Target, a methyltransferase domain-containing protein: MSNKIIYSDYDIFASIYNKHWGHFAEHSYPAYHKFILQYASSHSRILDLCCGTGHLSKILIDNNFIVTGIDGSAQMIAHARKNAPDATFIVDDARYFKVDEQFHYVISAGDSLNHIMKLDELKNTFHNVYSALYDGGSFAFDMNMEKGFLENWSASFHISEREYVCTIDSTYDNESHRAEMTFILFKHDVNDIWKRSDFSFEEACYSKEEIISSLKSVGFNNIQLHGTSRTFFICQK

Starting nanobody: QLQLVESGGGLVQAGGSMRLSCAASRNIGDFYAGWHRQAPGKQRELVAKIIFDVPYYADSVKGRFTISRDNTKNTVYLQMNSLKVEDTAVYYCAALLRPPSPEYWGQGTQVTVSS

The two are predicted to dock like this:
């Protein structure tokens, strides 16, 4: 993993994500509202974990919640601050973050936690969330599951715009339980030259049993699941 | 590439019922599927959508229409009850497999409600 190349590619990627895919987290809001937020008090404190470009954070702010967003990408957070200026944003890694304040709710939307490639690190992330919650607080997140990876993941797409062309290829290896999404981006610069950037992201496929066992081992209870290809997990401290 | 084909449209009297079907060429998963409509001289509008098995309806059809999905048949349904003349439109199926997929659309099926 190259330190310099990854950060440069992420700046371009963050801009494309903000324009084209940041709204995916917005599609999740009605489900999170139904499952955990419909009875929440106004001004409840919410942590948006892996907030990306802050589209969900903006919706939460507009619904009168107090929002802190965390994402490992400084480039994503730069967009998030513009999209949701009334929220607080922190550049930090979900696997290792610590916060000085506590929250009534923690939400991680858009299969963000599938990017944690080791079960021990996922469990540590759950521990960090547990520590960040008030007693009786709720944690909700959605993950892509084996059915989703087997049936929907493998595909090829492209985006063609005046200033860039991006191809996306997704593959899933059922033996290793790992998915990959590969991007080839051509960006037109001011010198009439097309710059090529190549990058990829991985997702891990965890079983329901692995996820539930990890949540219980950290101390979460009242665990509820919704959906099959993509499963929403709701649990309480 | 995903293909969507609507069926089940036609002529129905006001107060009647009709069921639209949208057959997909592959599994569309639990993510977005929806029905839109376009009446003569009007813009296309959302009728109903289902996301992660949670349905949403336009106010004009709430309580009368039901969206459902059967992933074993790769099919999305729109059950339309208590039909009104103003429900007359071409009905389009739409689906989004997951980011970063594009949104896919069917060719539409005509629903005509006579008084």
């Amino acid at each position: 993993m190259s330190n310099k190349i990854i950060y440069s590619d992420y700046d371009i990627f963050a801009s494309i994500y903000n324009k084209h895919w940041g709204h995916f987290a917005e599609h999740s809001y009605p489900a999170y509202h139904k499952f955990i937020l419909q009875y929440a008090s106004s001004h409840s404190r919410i942590l948006d974990l892996c907030c990306g470009t802050g589209h969900l954070s903006k919706i939460l702010i507009d619904n009168n919640f107090i929002v802190t967003g965390i994402d490992g990408s400084a480039q994503m957070i730069a967009h998030a601050r513009k999209n949701a200026p009334d929220a607080t944003f922190i550049v930090d890694d979900a696997r290792y973050f610590k916060v000085d304040e506590q929250f009534h709710y923690v939400i991680s939307a858009g299969d963000s936690l599938n990017h944690i490639m080791k079960l021990d690190e996922l469990k540590n992330t759950f521990h960090n969330v547990y520590s960040a919650l008030y007693d009786g607080g709720s944690f909700a997140f959605d993950m892509n599951m084996e059915k989703g990876f087997l049936e929907n993941w493998s595909a090829s797409f492209h985006i063609s715009e005046r200033e860039y062309v991006c191809t996306i290829d997704s593959t899933y290896d059922n033996e290793s339980h790992r998915a990959e999404m590969t991007f080839i981006l051509f960006k037109h610069d001011v010198n009439d030259i097309w710059k090529r950037s190549d990058f990829s992201f991985e997702e891990a496929c965890y079983s329901k049993e692995e996820i539930i066992s990890s949540l219980k081992s950290v101390g979460f209870n009242n665990i509820q699941l919704h959906g099959t290809s993509r499963t929403f997990f709701i649990c309480q401290k | 590439q995903l293909q969507l084909v609507e069926s089940g449209g036609g002529l129905v009297q006001a107060g009647g019922s009709m069921r639209l079907s949208c057959a997909a060429s592959r599994n569309i998963g639990d993510f977005y599927a929806g029905w839109h409509r376009q009446a003569p001289g009007k813009q296309r509008e959302l009728v109903a959508k289902i996301i992660f098995d949670v349905p949403y309806y336009a106010d004009s059809v709430k309580g009368r229409f039901t969206i459902s999905r059967d992933n074993t048949k790769n099919t999305v349904y729109l059950q339309m009850n208590s039909l009104k003349v103003e429900d007359t439109a071409v009905y389009y199926c739409a689906a989004l497999l997951r980011p970063p997929s594009p949104e896919y659309w069917g060719q539409g099926t005509q629903v005509t409600v006579s008084s």

The site combined target helices bearing Trp21, Phe24 and His27, strands bearing Phe157, Met181, Arg230 and Phe232, and loops around Trp153 and Ser229. The nanobody's CDR1 made mainly polar contacts, CDR2 lay against the His27 to Lys34 stretch and Phe232, and CDR3 met a largely aromatic surface. Residues are numbered sequentially along each chain, without an antibody scheme. All structures and rankings here were computed predictions, and none came from an experiment.

## Step 1: R26G

R26G, in CDR1, ranked about level with the start. Arg26 had hydrogen-bonded to the backbone of target Glu151, whereas glycine made no lasting contact. New hydrogen bonds, from binder Gln1 to the target's Ser156 backbone and from the binder's Asn27 backbone to target Asn152, may have compensated. The start remained the incumbent, the design to beat.

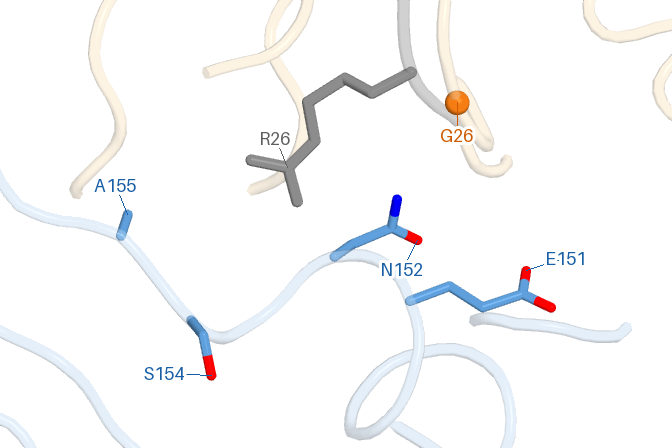
R26G, with the old side chain gray, the new residue orange, and target Glu151, Asn152, Ser154 and Ala155 blue. Here and below, any dashes link polar atoms that lie close in one sampled model; only those that persist from model to model count as bonds in the text.

## Step 2: N27I

The neighboring mutation N27I left the ranking essentially unchanged and was not kept. Asn27 had both touched and hydrogen-bonded to target Glu151. Isoleucine preserved the touch but had no polar group for the bond, which suggested that the bond contributed little.

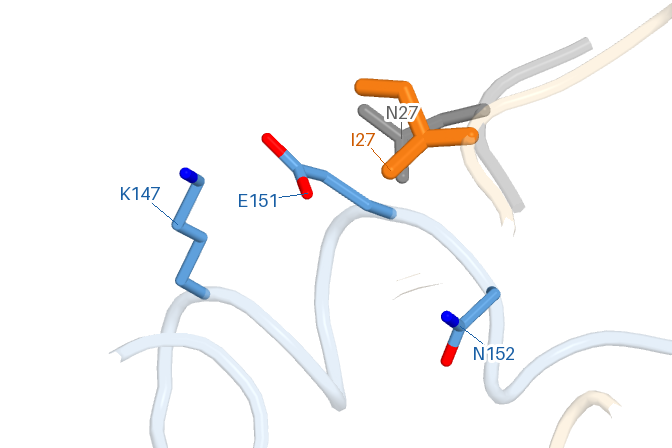
N27I beside target Lys147, Glu151 and Asn152.

## Step 3: Y104S

Y104S, at the end of CDR3, made no real difference and was set aside. Tyr104 had only grazed target Phe157, and serine found no consistent partner. The large ring apparently did little at this edge of the interface.

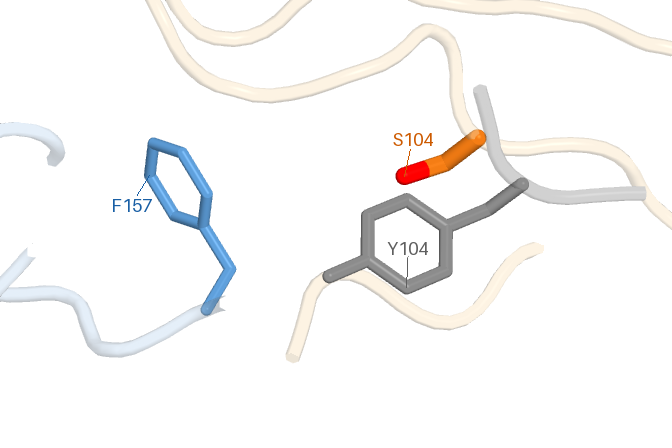
Y104S near target Phe157.

## Step 4: F31I

With F31I in CDR1, the design ranked alongside the incumbent, which stayed. Phe31 had rested against target Phe24 and His27, while isoleucine touched Phe24 and Arg230. One hydrophobic side chain could stand in for the other, so an aromatic ring seemed unnecessary.

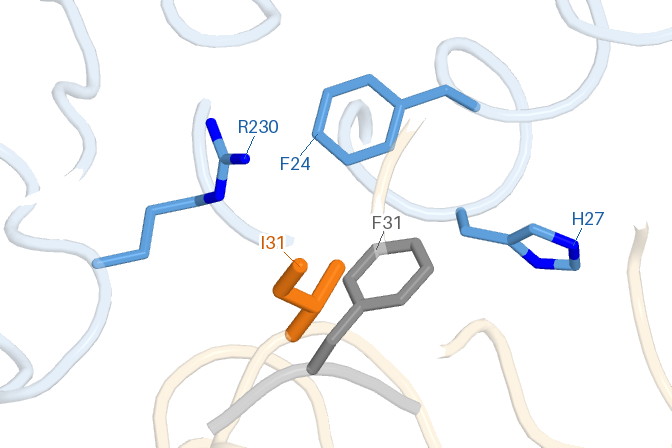
F31I among target Phe24, His27 and Arg230.

## Step 5: I28H

I28H, also in CDR1, ranked neither higher nor lower and was dropped. Isoleucine and histidine both merely brushed target Asn152, probably too lightly for their chemistry to matter. Contacts added elsewhere, including binder Phe52 against target Asp142, brought no evident benefit.

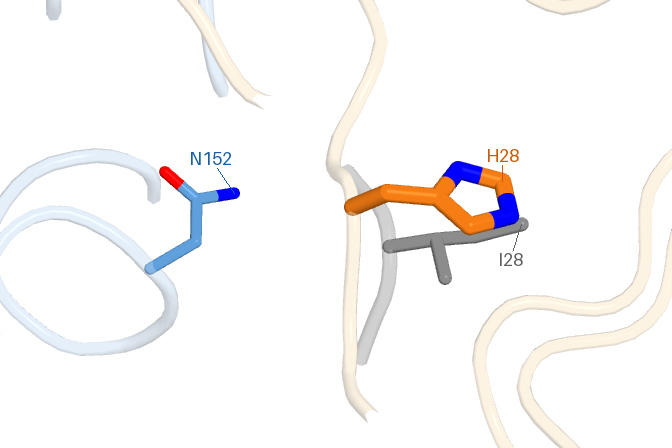
I28H next to target Asn152.

## Step 6: P100Y

P100Y, in CDR3, ranked far higher and became the incumbent. Proline had contacted target Trp21, Phe157 and Met181. Tyrosine gave up Phe157, retained Trp21 and Met181, and reached Phe13, Tyr17, Phe183 and Phe201. The likely explanation was that its ring filled an aromatic pocket that the compact proline had left partly empty. CDR1 also gained hydrogen bonds, from Arg26 to target Asn152 and from the Asp30 backbone to target Ser229.

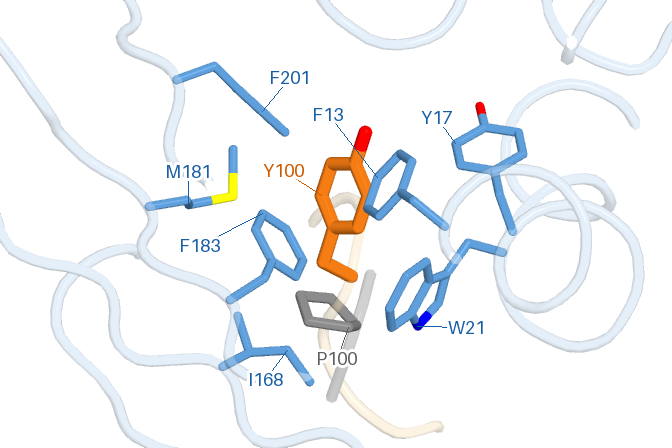
P100Y with target Phe13, Tyr17, Trp21, Met181, Phe183 and Phe201.

## Step 7: R26K

R26K ranked about the same as the new incumbent and was not retained. Arginine had hydrogen-bonded to target Asn152 and the Glu151 backbone, whereas lysine, though still positive, only skimmed those residues. Together with the glycine variant, this implied that the design depended little on this CDR1 side chain.

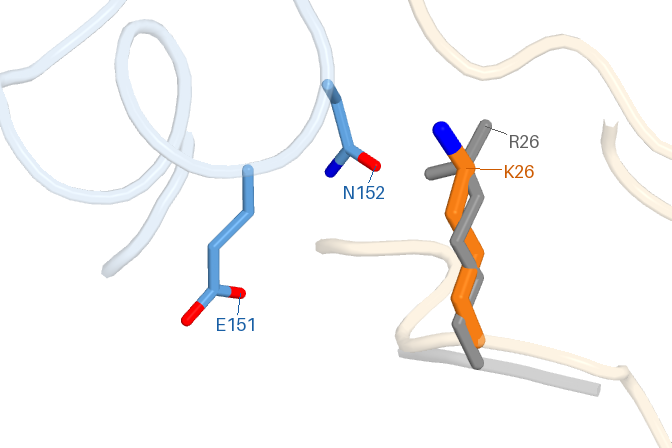
R26K beside target Glu151 and Asn152.

## Step 8: P99G

The CDR3 mutation P99G ranked far lower, so proline stayed. Pro99 had nestled against target Phe24, Gly110 and Asp111, but glycine made only glancing contact with Trp21 and Phe24. The bond from the binder's Asp30 backbone to target Ser229 also disappeared. Removing the side chain plausibly left a gap, and glycine's flexibility may have loosened the loop carrying Tyr100.

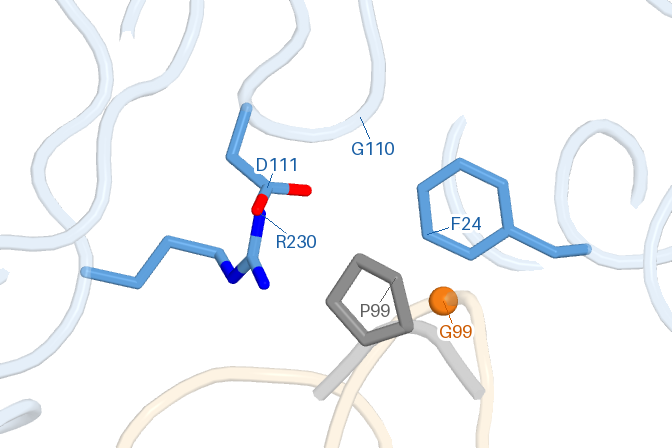
P99G with target Phe24, Gly110, Asp111 and Arg230.

## Step 9: V54L

V54L, in CDR2, ranked lower than the incumbent and was discarded. Valine had fitted against target Pro30, Ala31, Lys34 and Phe35, of which leucine kept only Ala31 and Phe35. Both side chains are hydrophobic, so shape was the probable cause, with the shorter, beta-branched valine better matching this helical surface.

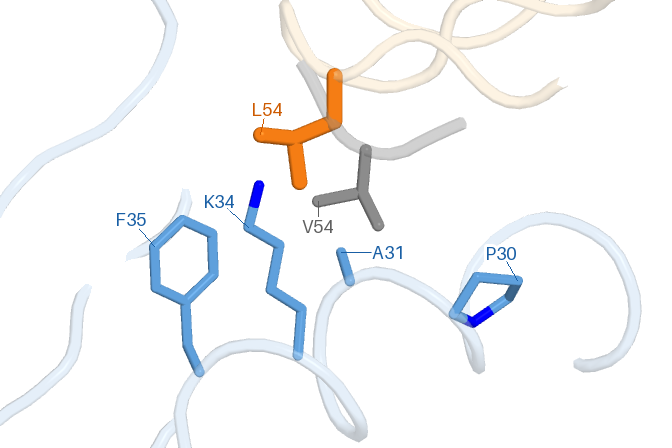
V54L against target Pro30, Ala31, Lys34 and Phe35.

## Step 10: F52V

A higher ranking followed F52V in CDR2, and it joined P100Y in the incumbent. Phenylalanine had contacted target Ala31, Asp142, Arg230 and Phe232, whereas valine sat against His226 and Phe232. Meanwhile, binder Ile51 picked up target Ala31 and Phe232. The smaller side chain may have made room for its neighbor to settle onto the target.

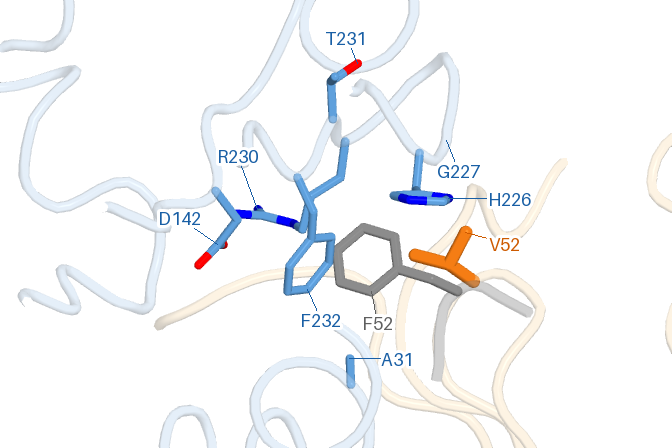
F52V among target Ala31, Asp142, His226, Arg230 and Phe232.

## Step 11: F31N

F31N ranked higher and was carried forward with P100Y/F52V. Phe31 had been lying against target Phe24, His27, Ser28 and Arg230, and asparagine traded that packing for a hydrogen bond to Arg230. Binder Asp30 also came against Arg230, while Ile51 shifted from target His27 and Ala31 to Ser28. Isoleucine had been neutral here, albeit in an earlier background, so the gain probably owed more to giving the arginine a polar partner than to removing the ring.

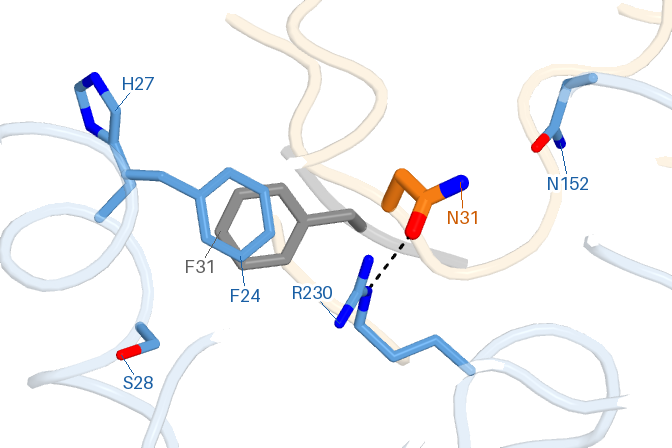
F31N with target Phe24, His27, Ser28, Asn152 and Arg230.

## Step 12: P102I

P102I, in CDR3, roughly tied with the incumbent and was not adopted. Proline and isoleucine both leaned on target Phe157, suggesting that either nonpolar side chain could cover the ring. Elsewhere, contacts were reshuffled, with binder Lys49 moving its hydrogen bond from target His27 to the Glu26 backbone.

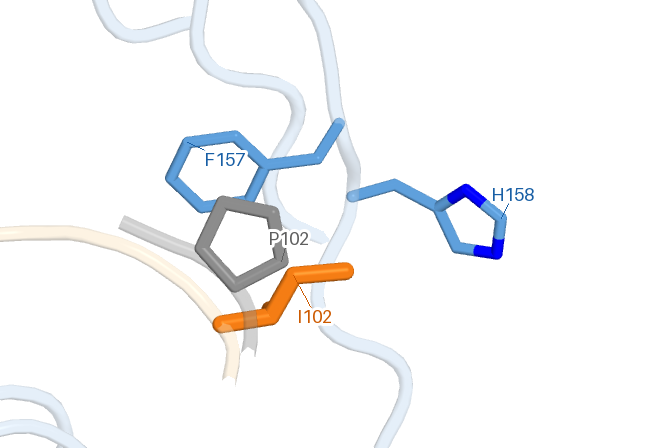
P102I beside target Phe157 and His158.

## Step 13: P99S

After P99S the ranking held about steady, leaving the incumbent in place. Proline's packing against target Phe24 and Gly110 gave way to a hydrogen bond from serine to Asp111. Binder Tyr100 lost target Phe13 but gained hydrogen bonds to His115 and, through its own backbone, to Trp21. These polar contacts may have repaid the lost packing as glycine could not, and proline's rigidity appeared dispensable.

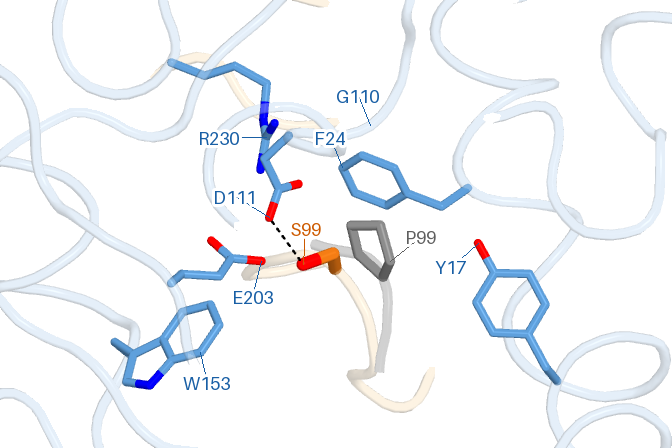
P99S with target residues including Phe24, Gly110 and Asp111.

## Step 14: R98G

R98G, in CDR3, ranked on a par with the incumbent and was not kept. Arg98 had lain against target Trp153 and hydrogen-bonded to its backbone and to Ser170. Glycine only grazed target Phe24 and Arg230, while binder Tyr100 exchanged target Phe183 for Phe201 and gained a backbone bond to Trp21. The contacts did not explain why so large a loss was tolerated.

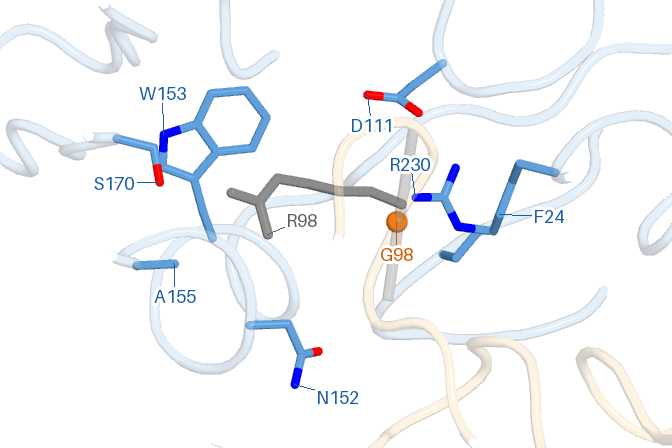
R98G with target residues including Phe24, Trp153, Ser170 and Arg230.

## The resulting design

The best design carried F31N/F52V/P100Y, ranked far higher than the start, and had a confidently predicted interface.

Its sequence: QLQLVESGGGLVQAGGSMRLSCAASRNIGDNYAGWHRQAPGKQRELVAKIIVDVPYYADSVKGRFTISRDNTKNTVYLQMNSLKVEDTAVYYCAALLRPYSPEYWGQGTQVTVSS

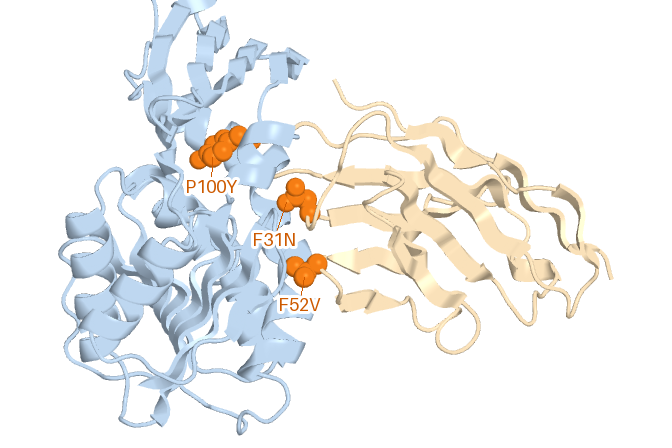
The final complex, with the target pale blue, the nanobody pale orange, and the F31N/F52V/P100Y side chains as orange spheres.

Above all, the predictions favored a large aromatic side chain at binder position 100, where tyrosine reached target Phe13, Tyr17, Trp21, Met181 and Phe183. They also favored compact hydrophobic valines at binder positions 52 and 54, and asparagine at 31 as a partner for target Arg230. Binder Asp30 hydrogen-bonded to target Thr228 and Ser229, though it was never varied.

Binder position 99 seemed to need a side chain that engaged the target, through proline's packing or serine's hydrogen bond, while positions 26, 27, 28, 98, 102 and 104 tolerated the mutations tried. The predictions argued against leucine at 54 and phenylalanine at 31 or 52, and most strongly against glycine at 99 and proline at 100.